Engineer: The target is the bacterial endoribonuclease YbeY.

Target sequence: MKIELENNSHVKCNEKGIQSVAEFALNKLGIHPDSELAIRLVTEEEISELHVKWMNLPGPTDVLSFPMDEMKPNSASNGPGIIGDIVLCPAFAEKNGKQSLEKELELLTVHGVLHLLGYDHQEILDEEIMFKLQEDFLNQWRMKV

Starting minibinder: MDERIFEILERALRENPYSEVEIEMLYSIARRLARMAEESGDLEEYVEKAERYFEEGMKAYSR

Backbone model:
């Protein structure tokens, strides 16, 4: 998996851990291993600009996800693709989260990966599926590190 | 050869206001499209993707 990470947030983070959990989730979801993901850590001001622009909502948030190829789970036989971008705001995640910043960023990363692959939680059954996968991936990944 | 993808992006940048973080993200997307076009040998597929992403817009999801 080609996972580029750029940290412009001015917050020190476990960047290798973020890349690792993203790669783990993508592999478990059956995405072609030469596929590309970008992860960008940004300030509250920067993510607020994206939040207003792309979702028409004011203020910061902890994560935004931008799918590109709209890839699906178990699609490795279709070849590699551009999965998309995950934008994280560590400063907001620290204020908003109920766990350590490191664990919160791991959660938000897996959450973003699932959104990039078309998972949603607008309906109760979809929410149960998505959050189950999220919890399972985090538990499995954390047991191996 | 990847100039077509970047021309599409630069046209979108002239026609719409973007913040610095948005511009950085859009250039990163263009570089990935250009790299994939070169590796696949199918420039037209990635030009069409660039038109969709830069001219029609991107989807976003929050928490």
């Amino acid at each position: 998996m080609k996972i580029e990470l750029e940290n412009n947030s001015h917050v020190k983070c476990n960047e290798k851990g973020i890349q690792s959990v993203a790669e783990f989730a993508l592999n478990k979801l059956g995405i072609h291993p030469d596929s590309e993901l970008a992860i960008r850590l940004v300030t509250e001001e920067e993510i607020s600009e994206l939040h207003v622009k792309w979702m028409n909502l004011p203020g910061p948030t902890d994560v935004l996800s931008f799918p590109m190829d709209e890839m699906k789970p178990n699609s490795a036989s279709n070849g590699p693709g551009i999965i998309g971008d995950i934008v994280l705001c560590p400063a907001f995640a620290e204020k908003n989260g109920k766990q350590s910043l490191e664990k919160e960023l791991e959660l938000l990363t897996v959450h973003g990966v699932l959104h990039l692959l078309g998972y949603d939680h607008q309906e109760i059954l979809d929410e149960e599926i998505m959050f189950k996968l999220q919890e399972d991936f985090l538990n499995q990944w954390r047991m191996k590190v | 050869m990847d100039e077509r993808i970047f021309e599409i992006l630069e046209r979108a940048l002239r026609e719409n206001p973007y913040s610095e973080v948005e511009i950085e993200m859009l250039y990163s997307i263009a570089r990935r499209l250009a790299r994939m076009a070169e590796e696949s040998g199918d420039l037209e597929e990635y030009v069409e993707k660039a038109e969709r992403y830069f001219e029609e817009g991107m989807k976003a999801y929050s928490r």

Analyst: All structures and binding effects discussed here are computed predictions, not measurements.

Engineer: What does A60W do in the binder's C-terminal loop?

Analyst: It is predicted to destabilize the complex. Ala60 rests against the target's Met55 and Phe66. Tryptophan keeps Phe66 but trades Met55 for Trp54, and the binder loses backbone hydrogen bonds to the target's Lys53 and His121. The large ring may shift how the binder sits.

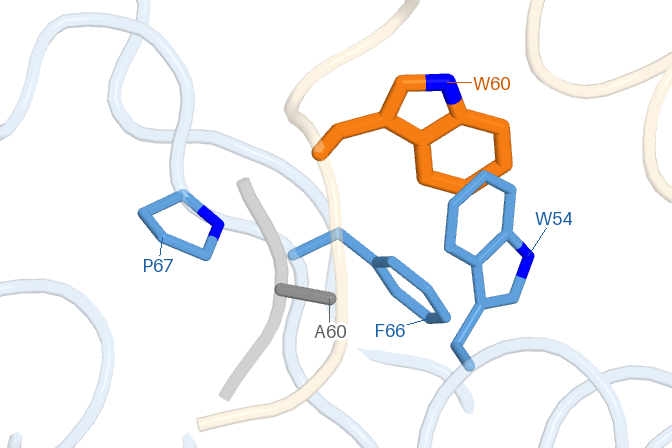
A60W beside target Trp54, Phe66 and Pro67, with the old side chain overlaid in gray, the new one in orange and target residues in blue. Only one of the repeated predictions is pictured each time, with dashes for its possible hydrogen bonds; the description keeps to bonds found in a majority of the models.

Engineer: And E24D, in helix 2?

Analyst: Predicted stability is about the same. Glu24 forms a salt bridge with target Arg40, whereas the shorter aspartate holds it through a backbone hydrogen bond. That bridge seems dispensable.

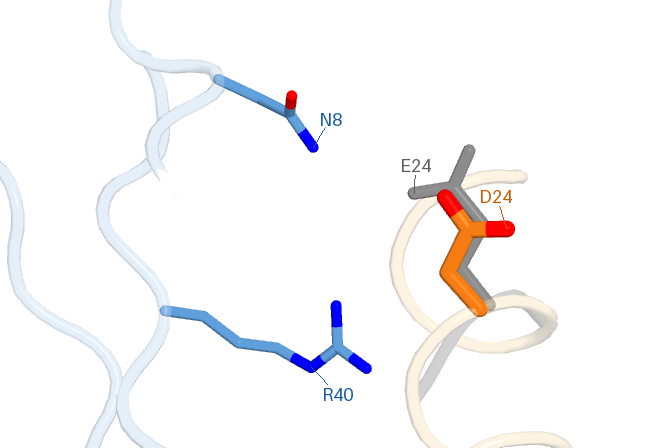
E24D with target Asn8 and Arg40.

Engineer: What about V21P, earlier in that helix?

Analyst: This mutation is predicted to destabilize the complex. Val21 lies against the target's Glu46 and Leu50, and proline keeps only Glu46. Losing the hydrophobic contact probably matters, and proline may also constrain the backbone.

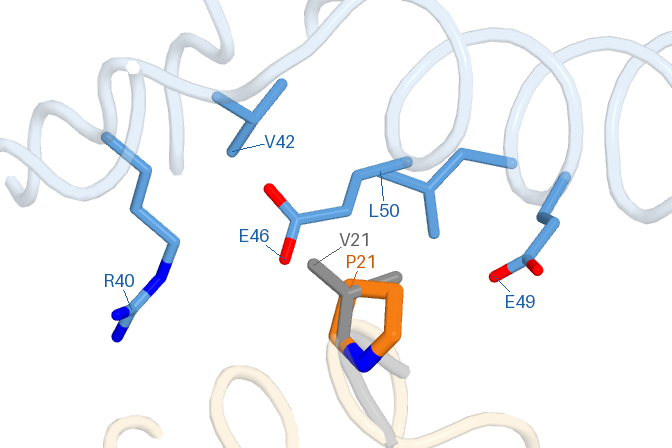
V21P near target Glu46, Glu49 and Leu50.

Engineer: How does M58E fare, back in the C-terminal loop?

Analyst: The prediction hardly moves. Met58 touches target Trp54 and Met68, while glutamate retains just Trp54, so its contact with Met68 appears to add little.

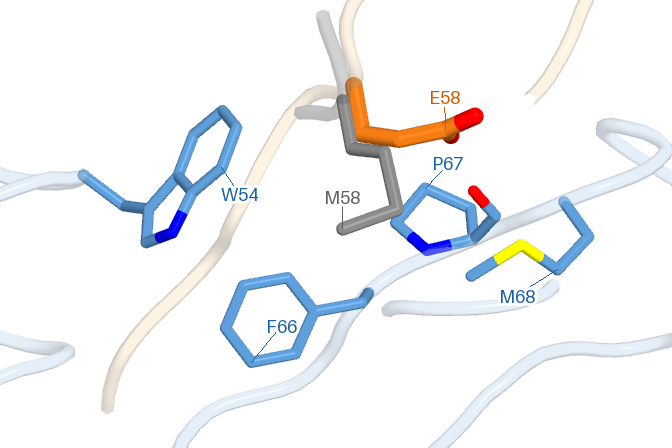
M58E among target Trp54, Phe66, Pro67 and Met68.

Engineer: What happens with K49R in helix 3?

Analyst: It is predicted to destabilize the complex. Either side chain forms a salt bridge with target Asp69. The variant gains some packing elsewhere, but binder Tyr53 loses its hydrogen bond to Asp69. These shifts offer no firm explanation.

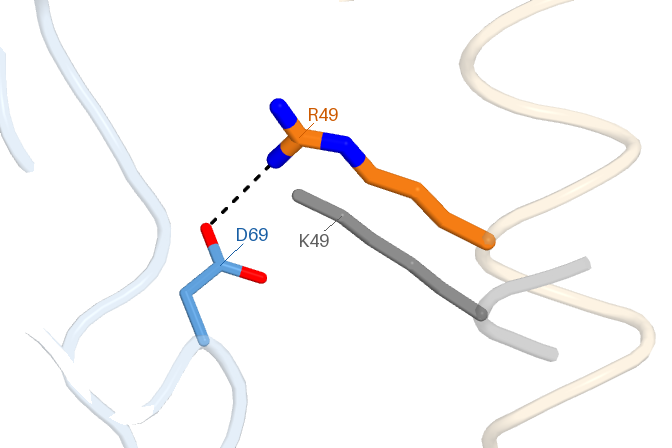
K49R and target Asp69.

Engineer: And Y61I, in the C-terminal loop?

Analyst: Y61I is predicted to stabilize the complex, so this variant replaces the starting design as the template for further mutations. Both residues make a backbone-to-backbone hydrogen bond with target Ser65 and sit against Pro67 and His115. Binder Arg63 also gains packing against target Asp62. A beta-branched residue may suit the extended backbone needed beside a target strand, though the unchanged contacts at position 61 cannot establish that.

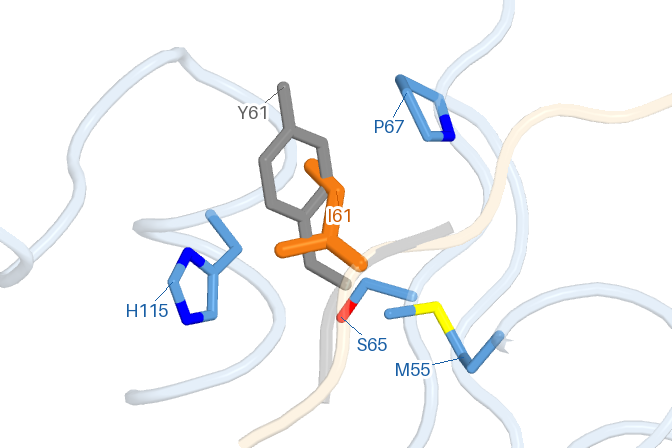
Y61I with target Met55, Ser65, Pro67 and His115.

Engineer: What does S62A do next door?

Analyst: It leaves predicted stability essentially unchanged. Alanine preserves serine's contact with target Met55 and its backbone hydrogen bond to His115, suggesting that the hydroxyl is unnecessary.

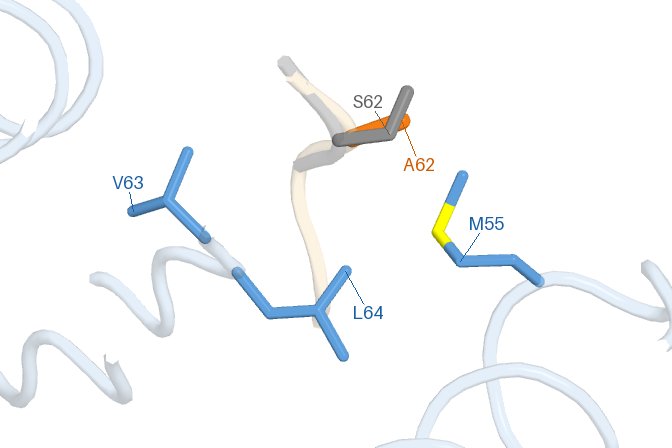
S62A near target Met55, Val63 and Leu64.

Engineer: How about R35A in helix 2?

Analyst: Removing this side chain is predicted to destabilize the complex. Arg35 forms a salt bridge with target Glu36, although it also lies near the positive Lys2. Alanine makes no lasting contact with the target. The bridge apparently outweighs the nearby repulsion.

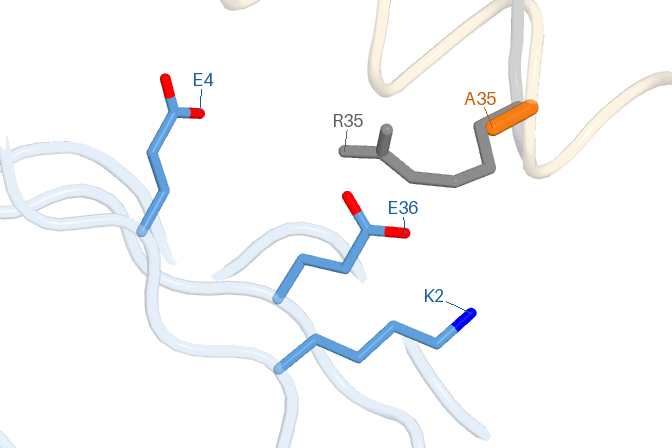
R35A with target Lys2, Glu4 and Glu36.

Engineer: And R63F, at the binder's C-terminus?

Analyst: That is predicted to destabilize the complex as well. Arg63 pairs with the target's acidic Asp62 and Glu104. Phenylalanine instead leans against His111 and His121, and binder Ser62 loses its backbone hydrogen bond to target His115. Aromatic packing seems a poor substitute for charge pairing here.

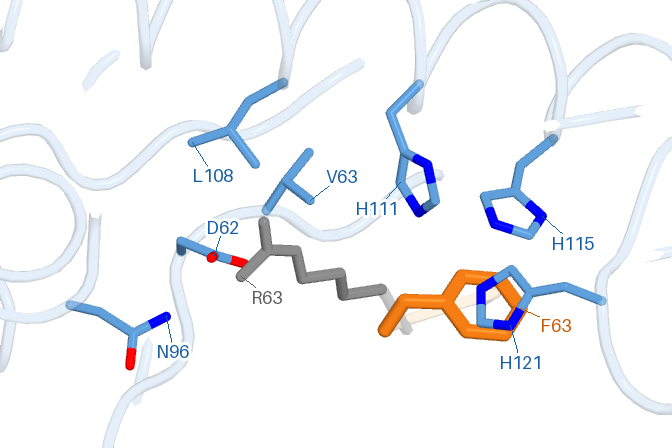
R63F among target Asp62, His111, His115 and His121.

Engineer: What does K49R do on the template that carries Y61I?

Analyst: Again it is predicted to destabilize the complex. The salt bridge to target Asp69 persists, and binder Arg32 gains a contact with target Ile82. Lysine is favored in both backgrounds, for reasons the contacts do not reveal.

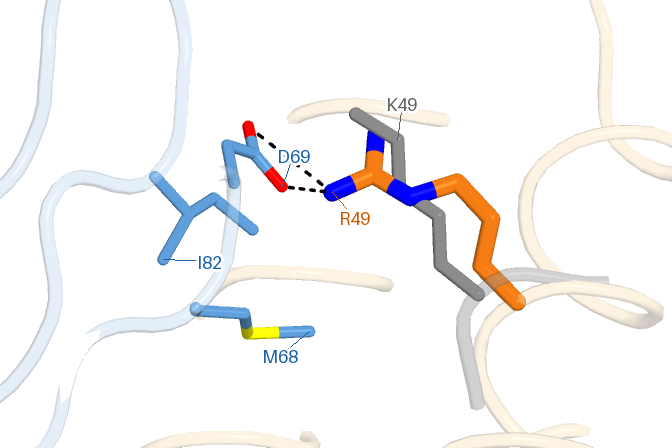
K49R beside target Met68, Asp69 and Ile82.

Engineer: What about M25F in helix 2?

Analyst: No real change is predicted. Met25 nestles among the target's Arg40, Leu50, Phe66 and Val87. Phenylalanine gives up Val87 and adds Trp54 and Asp85. Nearby binder residues gain contacts with target Glu49 and Lys53, but binder Glu22 loses its Leu50 packing, Lys53 salt bridge and Trp54 hydrogen bond. This largely hydrophobic patch seems to accept a ring, with gains and losses cancelling.

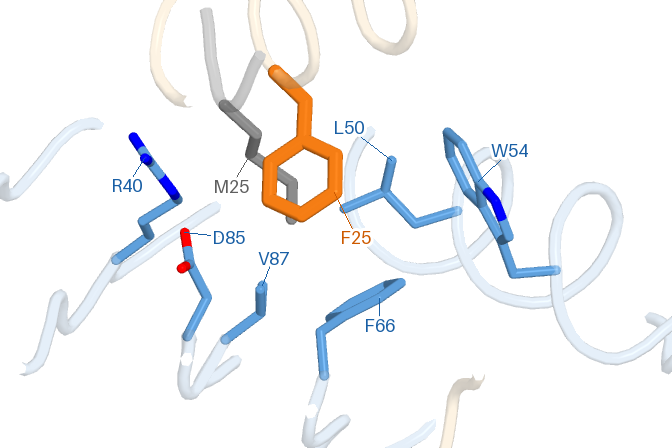
M25F among target Arg40, Leu50, Trp54, Phe66, Asp85 and Val87.

Engineer: And E22F, one helical turn earlier?

Analyst: The variant is predicted to be about as stable as the template. Glu22 touches target Leu50, forms a salt bridge with Lys53 and hydrogen bonds to Trp54. Phenylalanine lies against Leu50, Trp54 and Phe66, so hydrophobic contact plausibly makes up for the lost polar interactions.

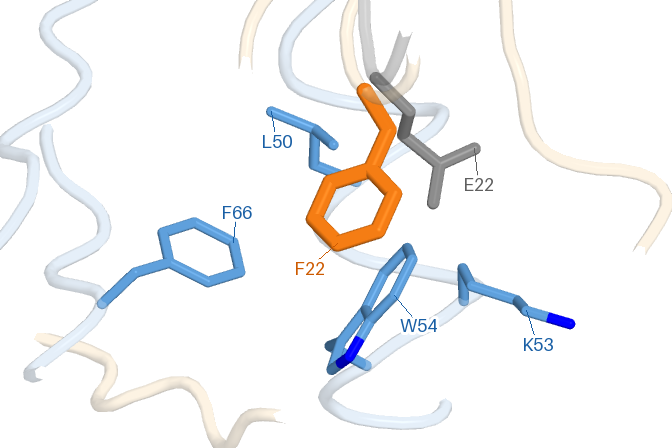
E22F with target Leu50, Lys53, Trp54 and Phe66.

Engineer: How does R32Q fare, farther along helix 2?

Analyst: It is predicted to destabilize the complex severely. Arg32 rests on target Glu36, hydrogen bonds to the Gly84 backbone and forms a salt bridge with Asp85. Glutamine touches Glu36 and Ile82 but makes neither polar interaction, probably because it is shorter and uncharged. Binder Glu24 also loses its bridge to target Arg40, and binder Met25 its contact with target Leu50.

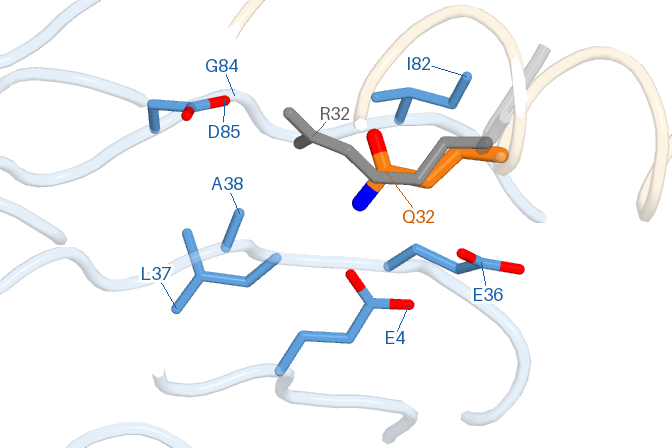
R32Q near target Glu36, Ile82, Gly84 and Asp85.

Engineer: What does M36A do, a turn beyond that?

Analyst: Predicted stability stays about level. Met36 covers the target's Glu36 and the loop residues Pro80, Gly81 and Ile82, while alanine only grazes Ile82. Although the methionine looks well engaged, its packing appears to contribute little.

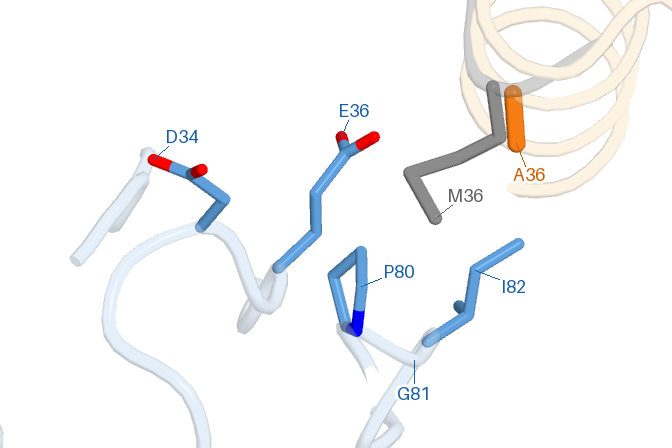
M36A beside target Glu36, Pro80, Gly81 and Ile82.

Engineer: Returning to the C-terminus, what about R63I?

Analyst: Isoleucine there is predicted to destabilize the complex. The salt bridges to target Asp62 and Glu104 disappear, leaving only glancing contacts, and binder Lys59 loses its bridge to target Glu70. With both an aromatic and an aliphatic replacement disfavored, arginine's charge and reach are probably what count.

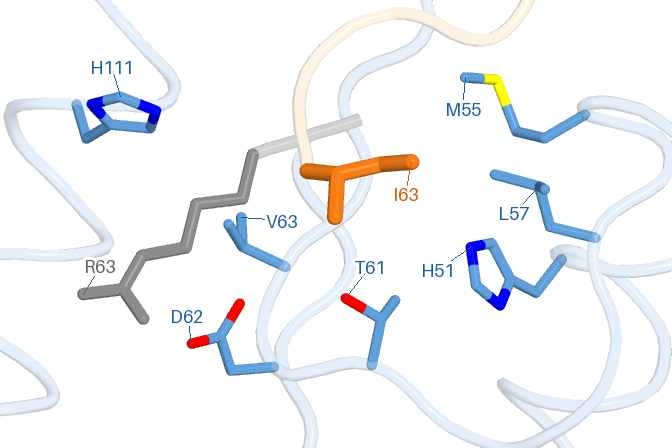
R63I near target Thr61, Asp62, Val63 and His111.

Engineer: And R32V in helix 2?

Analyst: This too is predicted to destabilize the complex, though less sharply than R32Q. Valine likewise touches target Glu36 and Ile82 while forfeiting the bonds to Gly84 and Asp85, which supports a specific role for arginine. The contacts do not explain why glutamine costs more.

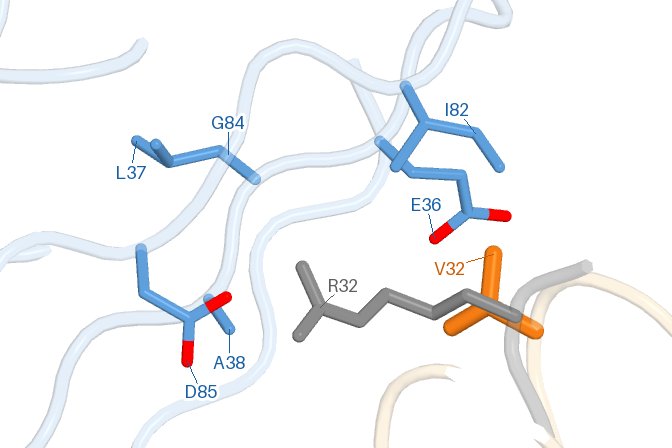
R32V with target Glu36, Ile82, Gly84 and Asp85.

Engineer: What happens with E22Q in the same helix?

Analyst: It is predicted to stabilize the complex, and it joins Y61I in the template. Glutamine gives up the salt bridge to target Lys53 and the hydrogen bond to Trp54, but lies against both residues and hydrogen bonds to the Glu49 backbone. Binder Ser19 also gains a hydrogen bond to Glu49, and binder Tyr18 and Leu26 reach target Lys53 and Trp54, respectively, while some other contacts lapse. Unlike glutamate, an amide can donate a hydrogen bond to a backbone carbonyl, which may seat this region better on the target helix.

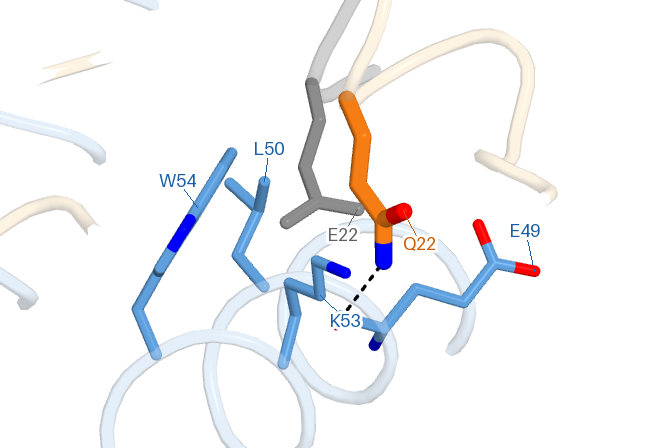
E22Q beside target Glu49, Leu50, Lys53 and Trp54.

Engineer: How about E24R, two residues along?

Analyst: Little difference is predicted, so the template stands. Glu24 now makes only a backbone hydrogen bond to target Arg40. Arginine instead hydrogen bonds to target Asn8 and pairs with Glu46, but binder Arg32 ends up near the like-charged Arg40, perhaps offsetting the gain. Together with E24D, this suggests a tolerant position.

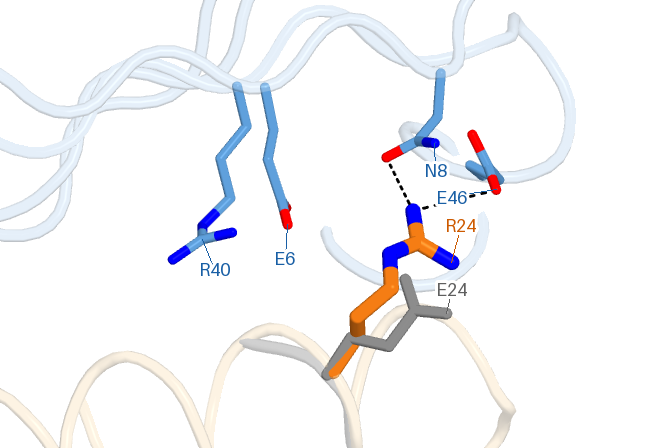
E24R with target Glu6, Asn8, Arg40 and Glu46.

Engineer: Which design comes out best overall?

Analyst: The one carrying Y61I and E22Q. Together they are predicted to stabilize the complex greatly relative to the start, and the interface is modelled with confidence.

Final sequence: MDERIFEILERALRENPYSEVQIEMLYSIARRLARMAEESGDLEEYVEKAERYFEEGMKAISR

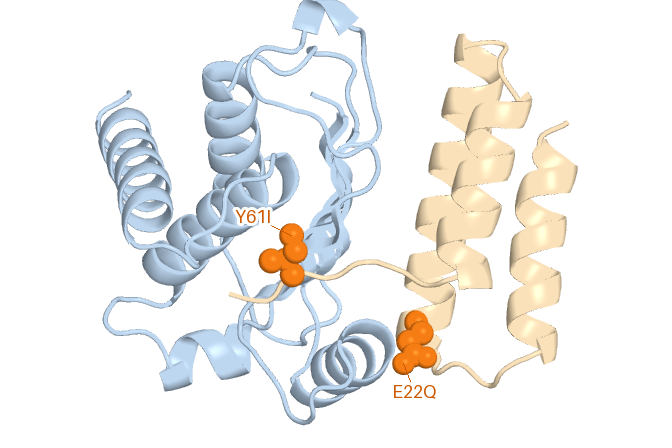
The whole final complex, with the target in pale blue, the binder in pale orange and the E22Q and Y61I side chains as orange spheres.

Engineer: So what does this target want from a binder?

Analyst: The predictions favor long, positive side chains facing the target's acidic residues: above all binder Arg32 at Asp85 and the Gly84 backbone, then Arg35 at Glu36, and Arg63 at Asp62 and Glu104. Opposite target Asp69, they prefer lysine to arginine at position 49.

They also favor glutamine at binder position 22, within reach of the target's Glu49 backbone, and isoleucine at 61, where the binder backbone pairs with target Ser65. The hydrophobic surface around target Leu50, Met55 and Phe66 suits valine at 21, methionine or phenylalanine at 25 and a small alanine at 60. Binder positions 24, 36, 58 and 62 tolerate the mutations tried.

What the predictions disfavor is proline at 21, a bulky tryptophan at 60, and replacing the arginines at 32, 35 or 63 with neutral residues, even when those find new packing.